# Designing a minibinder for ribosomal protein uS15

How does a small helical binder grip a surface where exposed hydrophobic side chains lie among arginines and lysines? That is the problem posed by this site on small ribosomal subunit protein uS15 from Methylorubrum extorquens. All structures and outcomes here are computed, with no affinity measured.

Target sequence: MSITAERKTALIKDYAKGNKDTGSPEVQIAILTERITNLTAHFKTHGKDNHSRRGLLKLVSQRRSLLDYLKRKEEARYRTLIERLGIRR

Starting binder: MSEKELKEIVNMLEKVVDRVGKASEDKKEEKIAKLLKKLIKLLKEDPKKNLKKAKKLAKKARKIVDKINDDDWGILVLVAEYLVESVSQ

The predicted pose of the binder on its target:
Amino acid sequence: MSITAERKTALIKDYAKGNKDTGSPEVQIAILTERITNLTAHFKTHGKDNHSRRGLLKLVSQRRSLLDYLKRKEEARYRTLIERLGIRR
Amino acid sequence: MSEKELKEIVNMLEKVVDRVGKASEDKKEEKIAKLLKKLIKLLKEDPKKNLKKAKKLAKKARKIVDKINDDDWGILVLVAEYLVESVSQ
Repeated sequence: MSITAERKTALIKDYAKGNKDTGSPEVQIAILTERITNLTAHFKTHGKDNHSRRGLLKLVSQRRSLLDYLKRKEEARYRTLIERLGIRR
Repeated sequence: MSEKELKEIVNMLEKVVDRVGKASEDKKEEKIAKLLKKLIKLLKEDPKKNLKKAKKLAKKARKIVDKINDDDWGILVLVAEYLVESVSQ
């Protein structure tokens, strides 16, 4: 489930809440969203790949957990993030 | 797809449907969750005997999910569709 080091660095820069904020929910969710997008595209062309099915389900679960956490703790940040990433309700 | 692989992915799908469904506040999302839970039950009981019913549930879930703009439910329905297709082969 690939994301290049350069792409990951760009996502950290774009979504960090401060200079040293590489592990915030926003950063983690942005990285997961990129992984989900890439793996979904792969899955649509390789639909019989059970590793892709398992990978997608794991990533969705991880992202949902972080989204639910952010919504509970900081709803305004949650709403801003889901709009920015296109994860709508 | 082996019987073991099917069972594993169906169990993973169930867990993620439950996780994503707990966060849902939308009636259409609740309906998708109910449809996928019924589909999951059918595949756990007897995937080949219940294939026709499972296909019907997947088609219903697809019609609803295509009307909403939700990335997580889109992926969960997509995986469910592929599980049903895997059984039919």

The binder meets the target mainly through helices 1 and 4. Each variant adds substitutions to the baseline, the best binder so far.

## V16M/L78V

Is V16M/L78V likely to harm binding? Yes, severely: no reliable pose is predicted. In the baseline, binder V16 rests against target L57, V60 and S61, and binder L78 against target F43 and K44. Methionine may crowd the first patch, or valine underfill the second.

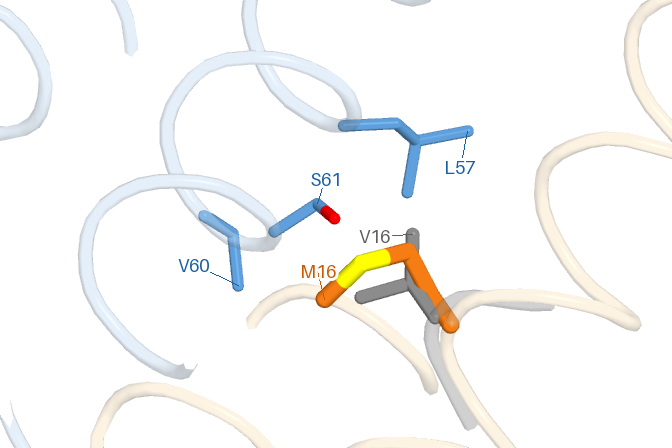
V16M beside target L57, V60 and S61, with the old side chain gray, the new orange and target residues blue. In every panel, a dashed line is a polar contact in that particular model; the text goes by what most predictions agree on, which may be fewer bonds.

## D70E/D71V/D72R

Does D70E/D71V/D72R improve or worsen predicted binding? It worsens it greatly, leaving no dependable pose. Binder D70 only grazes the target, but D71 pairs with target R63, and D72 with R63 and R64. Removing both acids and adding arginine probably turns attraction into repulsion.

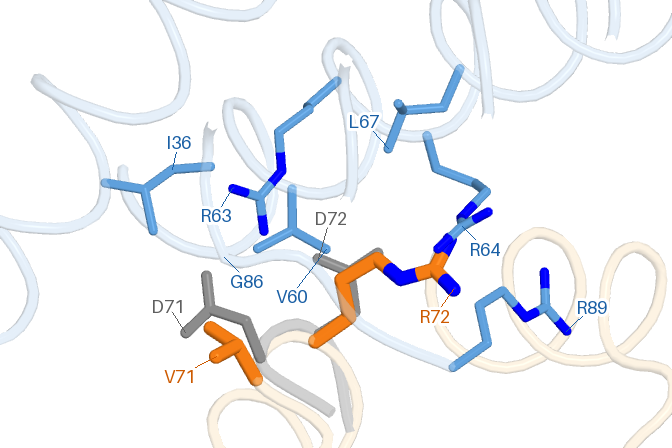
D71V and D72R, laid onto the earlier pose, near target V60, R63 and R64.

## D70N/L78F

If built, would D70N/L78F beat the baseline? It is predicted to fall far short. Binder position 70 stays peripheral, while F78 keeps target F43 but loses K44. Contacts change further along helix 4, suggesting the ring fits poorly, though the lost charge may also matter.

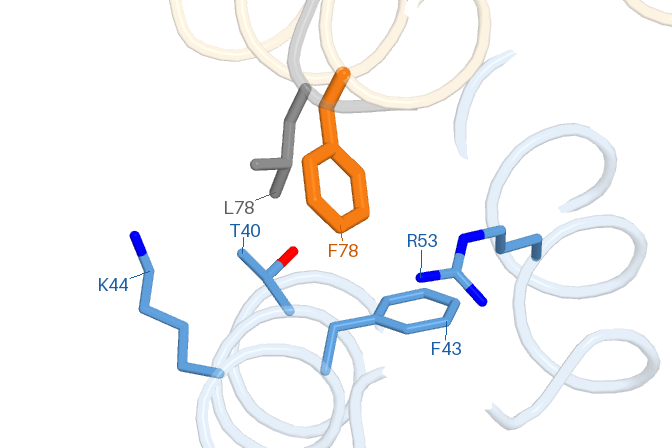
L78F among target T40, F43, K44 and R53.

## D26T/N69D

Is D26T/N69D likely to hurt binding? No, it is predicted to help, and becomes the baseline. Neither residue at binder position 26 makes steady contact. Where N69 only brushes target R88 and R89, D69 settles against R89. An acid plausibly suits this basic tail, although neither substitution is tested alone.

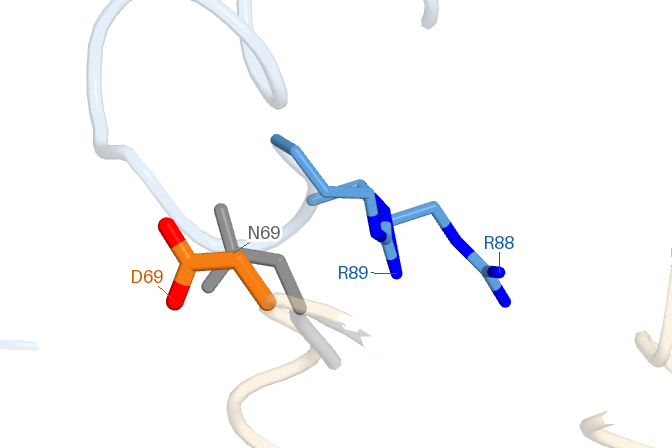
N69D beside target R88 and R89.

## M1L/E25K

Which way does M1L/E25K move predicted binding? It weakens it. Binder M1 lies against target R53, which leucine hardly reaches. Binder E25 forms salt bridges with target K71 and R79, whereas lysine finds no steady partner, probably because it shares their charge.

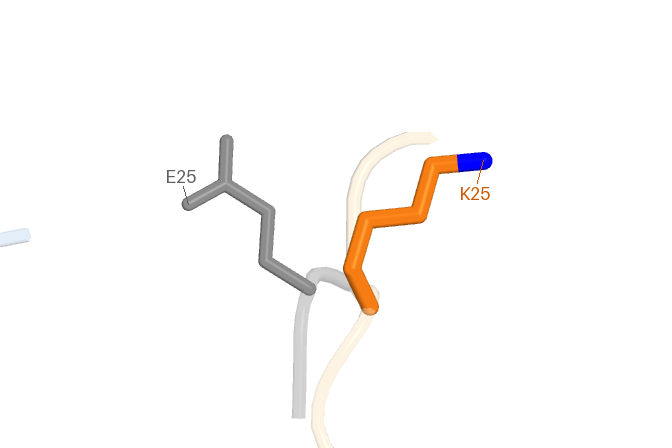
E25K, with the old binder laid onto the new pose and no target residue close enough to draw.

## R19Y/D69M/Q89L

Would R19Y/D69M/Q89L outperform the baseline? No, predicted binding is far worse, and the pose shifts. At binder position 19, tyrosine keeps target R64 but gives up S61 and S65. Binder M69 trades target R89 for R88, and L89 cannot make glutamine's hydrogen bond to target K48. These polar surroundings may suit hydrophobic replacements poorly.

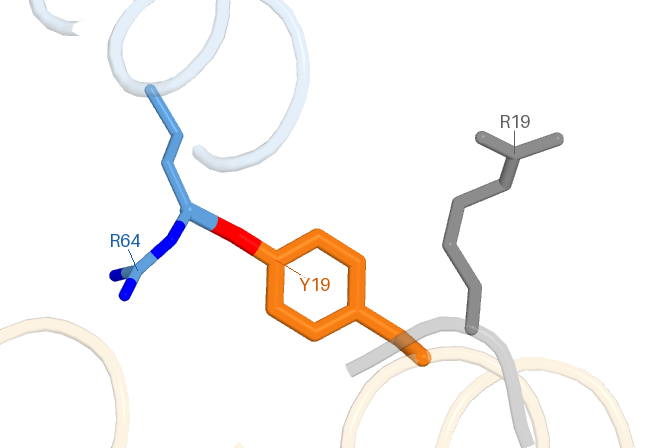
R19Y beside target R64, with the old binder laid onto the new pose.

## E5D/D72N

Should E5D/D72N be expected to damage binding? Yes, badly. Binder D5 keeps the hydrogen bond to target N50 and adds a salt bridge to R54. Binder N72, however, replaces salt bridges to target R63 and R64 with a hydrogen bond to R63, and loses V60. Neutralizing this position without adding packing seems the likelier cause.

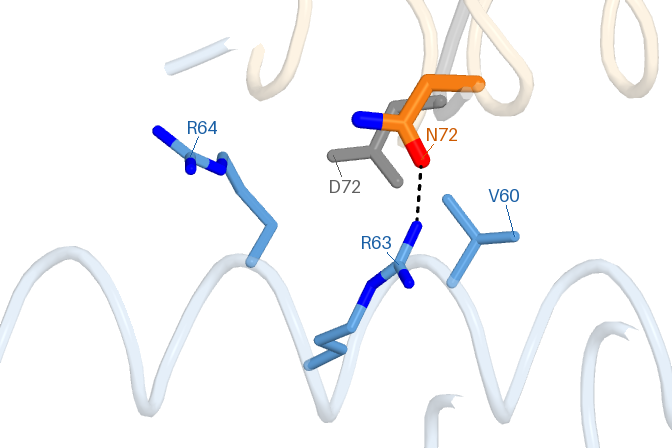
D72N beside target V60, R63 and R64.

## A23V/I75L

Is predicted binding better or worse with A23V/I75L? Worse. Binder position 23 switches from target R64 to D68, while L75 keeps target L56 and V60 and adds T40. Binder E29 and D70 lose their salt bridges to target R88, though D69 gains one. The altered shapes may disturb the fit.

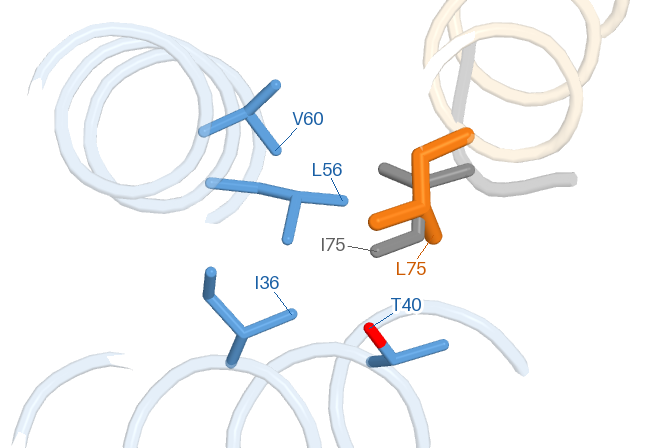
I75L among target I36, T40, L56 and V60.

## A23Y/D72W

Assuming A23Y/D72W were made, would it beat the baseline? Probably not; they are predicted to be about even. Binder Y23 keeps target R64 and hydrogen-bonds to D68. Binder W72 forfeits aspartate's salt bridges but spreads across target V60, R63, R64, L67 and R89. Broad packing may compensate for the missing charge.

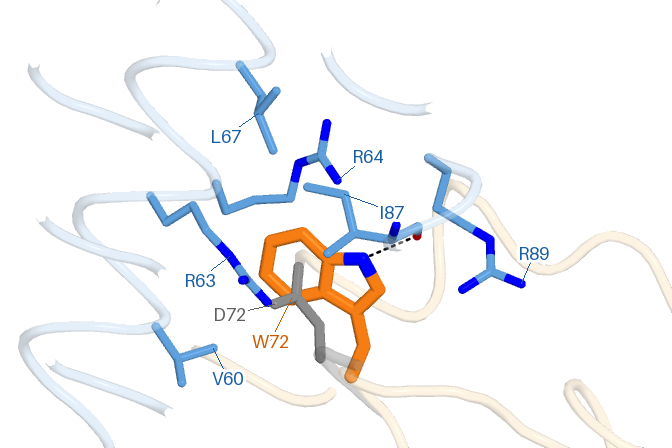
D72W among target V60, R63, R64, L67, I87 and R89.

## I9M/M12V/D69E

Is I9M/M12V/D69E likely to be harmful? No, it looks neutral in the prediction. Binder M9 retains target R53 and R54, the shorter V12 keeps L57 but loses R54 and K58, and E69 loosens from R89. New contacts between binder D71 and target R88 may offset the losses.

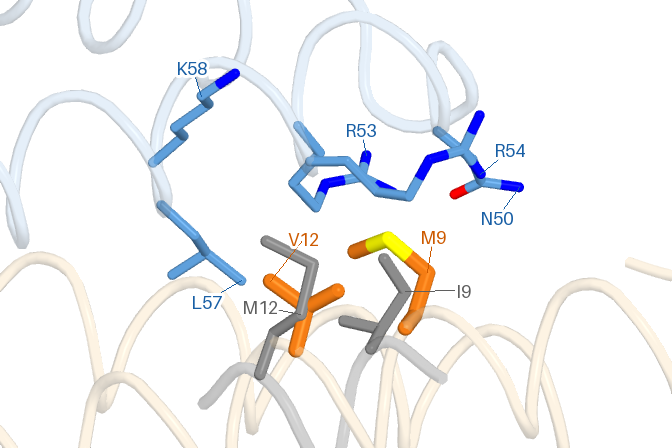
I9M and M12V near target R53, R54, L57 and K58.

## E5L/A23V/D69N

Does E5L/A23V/D69N strengthen or weaken predicted binding? It weakens it. Binder L5 touches target N50 without glutamate's hydrogen bond, V23 largely leaves R64, and N69 moves from R89 to R88. Binder D71 also loses target R63 and I87, so the cost may be shared.

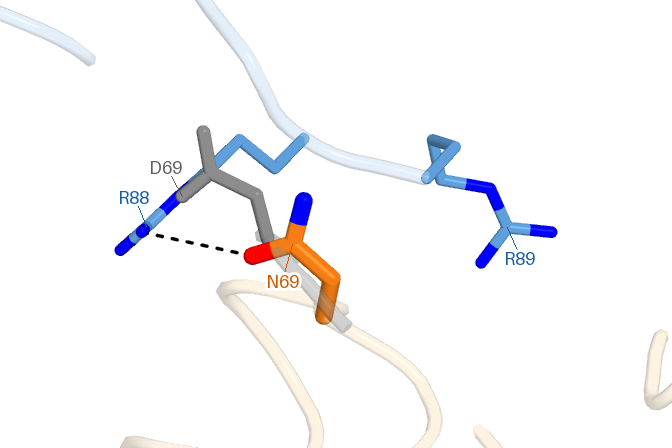
D69N beside target R88 and R89.

## E25D/D71Y/V79F

Would E25D/D71Y/V79F bind better than the baseline? It is expected to do far worse. Binder D25 loses target K71 and R79, presumably for lack of reach. Binder Y71 gains target I36 and T37 but sacrifices the R63 salt bridge and the backbone hydrogen bond to I87. Binder F79 adds target R53 to F43 and L57. The extra packing apparently fails to compensate.

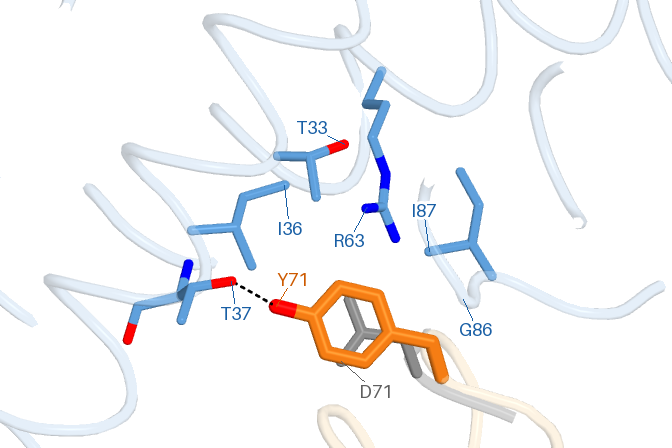
D71Y among target I36, T37, R63 and I87.

## D69E/D71P/L83V

Is D69E/D71P/L83V a likely liability? Yes, predicted binding declines. Binder E69 lets go of target R89, and V83 loses leucine's faint contact with R53. Proline at binder position 71 has neither charge nor a backbone NH, and the bonds to target R63 and I87 disappear. Since D69E also appears in a neutral variant, proline is the stronger suspect.

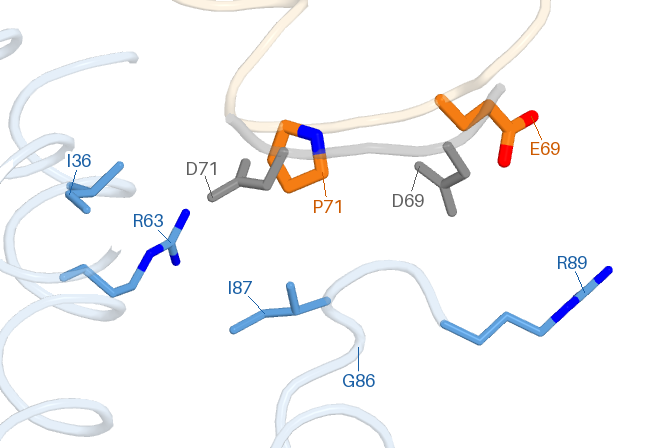
D71P and D69E near target R63, I87 and R89.

## R19K/D66N/Y82S

Does R19K/D66N/Y82S help or hinder predicted binding? It helps, and is carried forward as the baseline. Binder K19 keeps arginine's partners and hydrogen-bonds to target S61 as well as S65. Position 66 makes no steady contact either way. Binder S82 keeps target F43 and exchanges K44 and G47 for hydrogen bonds to R53, which binder L83 now leans on too. Either set of new hydrogen bonds could contribute.

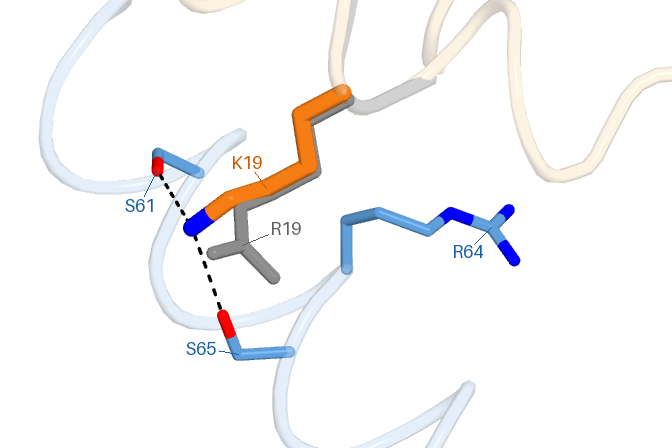
R19K beside target S61, R64 and S65.

## E8R/L13E/K19T

If built, would E8R/L13E/K19T overtake the baseline? Probably not; the predictions are roughly level. Binder R8 puts a like charge beside target R54 in place of a salt bridge, E13 still touches L57, and T19 keeps R64 but loses S61 and S65. Binder E5 now pairs with target R54, but the contacts do not fully explain this tolerance.

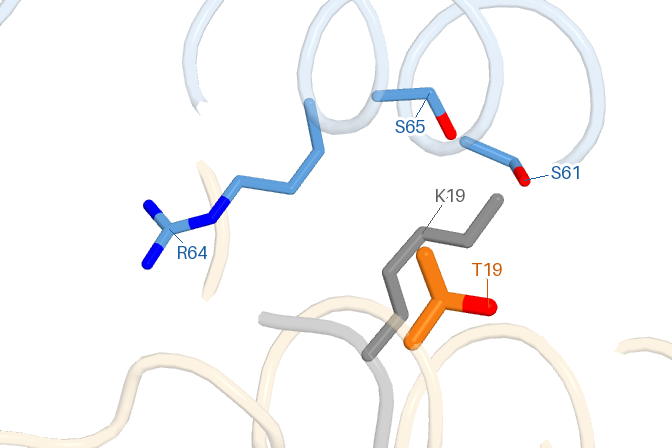
K19T beside target S61, R64 and S65.

## D70H/I75V

Is D70H/I75V likely to impair binding? No, little change is predicted. Binder H70 swaps a salt bridge to target R88 for packing on R88 and R89 and a hydrogen bond to R89. Binder V75 loses target I36 but retains L56 and V60, perhaps enough to preserve the fit.

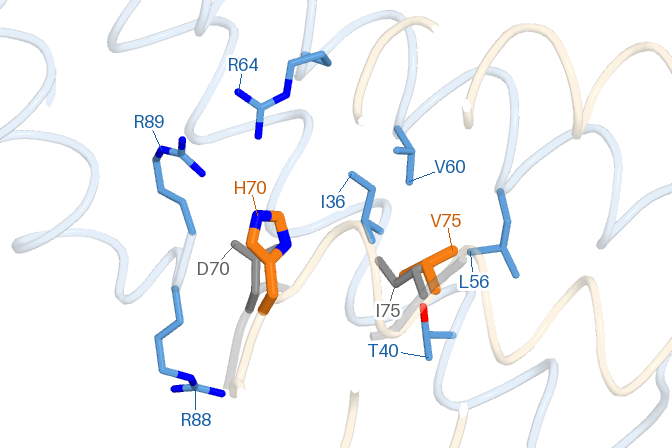
I75V and D70H near target I36, L56, V60, R88 and R89.

## The resulting binder

The best design carries R19K/D26T/D66N/N69D/Y82S. It is predicted to bind far better than the start, with a confidently modelled interface.

Final binder: MSEKELKEIVNMLEKVVDKVGKASETKKEEKIAKLLKKLIKLLKEDPKKNLKKAKKLAKKARKIVNKIDDDDWGILVLVAESLVESVSQ

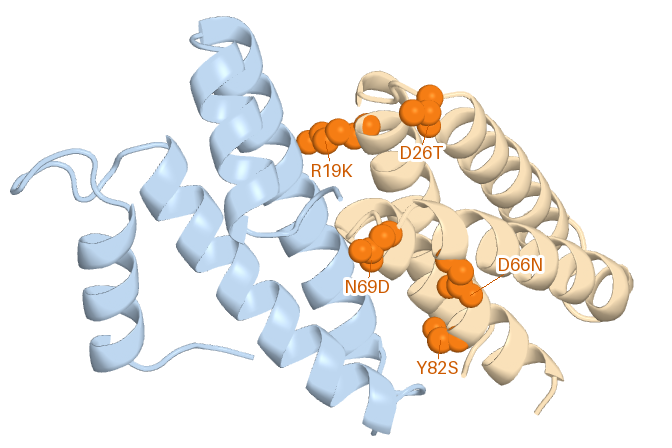
The final complex, with the target pale blue, the binder pale orange and side chains that differ from the start as orange spheres.

## What does this target want?

Because the substitutions come in groups, these preferences are inferences. The predictions favor aliphatic side chains at binder positions 16, 75 and 79 against target L56, L57 and V60, and leucine at 78 against F43.

Around that core, they favor acids: binder E25 reaching target K71 and R79, D69 beside R89, D71 at R63 and I87, and D72 between R63 and R64. Tryptophan can replace D72, at least alongside A23Y. Binder K19 and S82 supply hydrogen bonds in the best design, though threonine is tolerated at 19.

The predictions argue against shortening or reversing the acid at binder position 25, replacing D71, putting asparagine or arginine at 72, resizing L78, or placing valine at 23.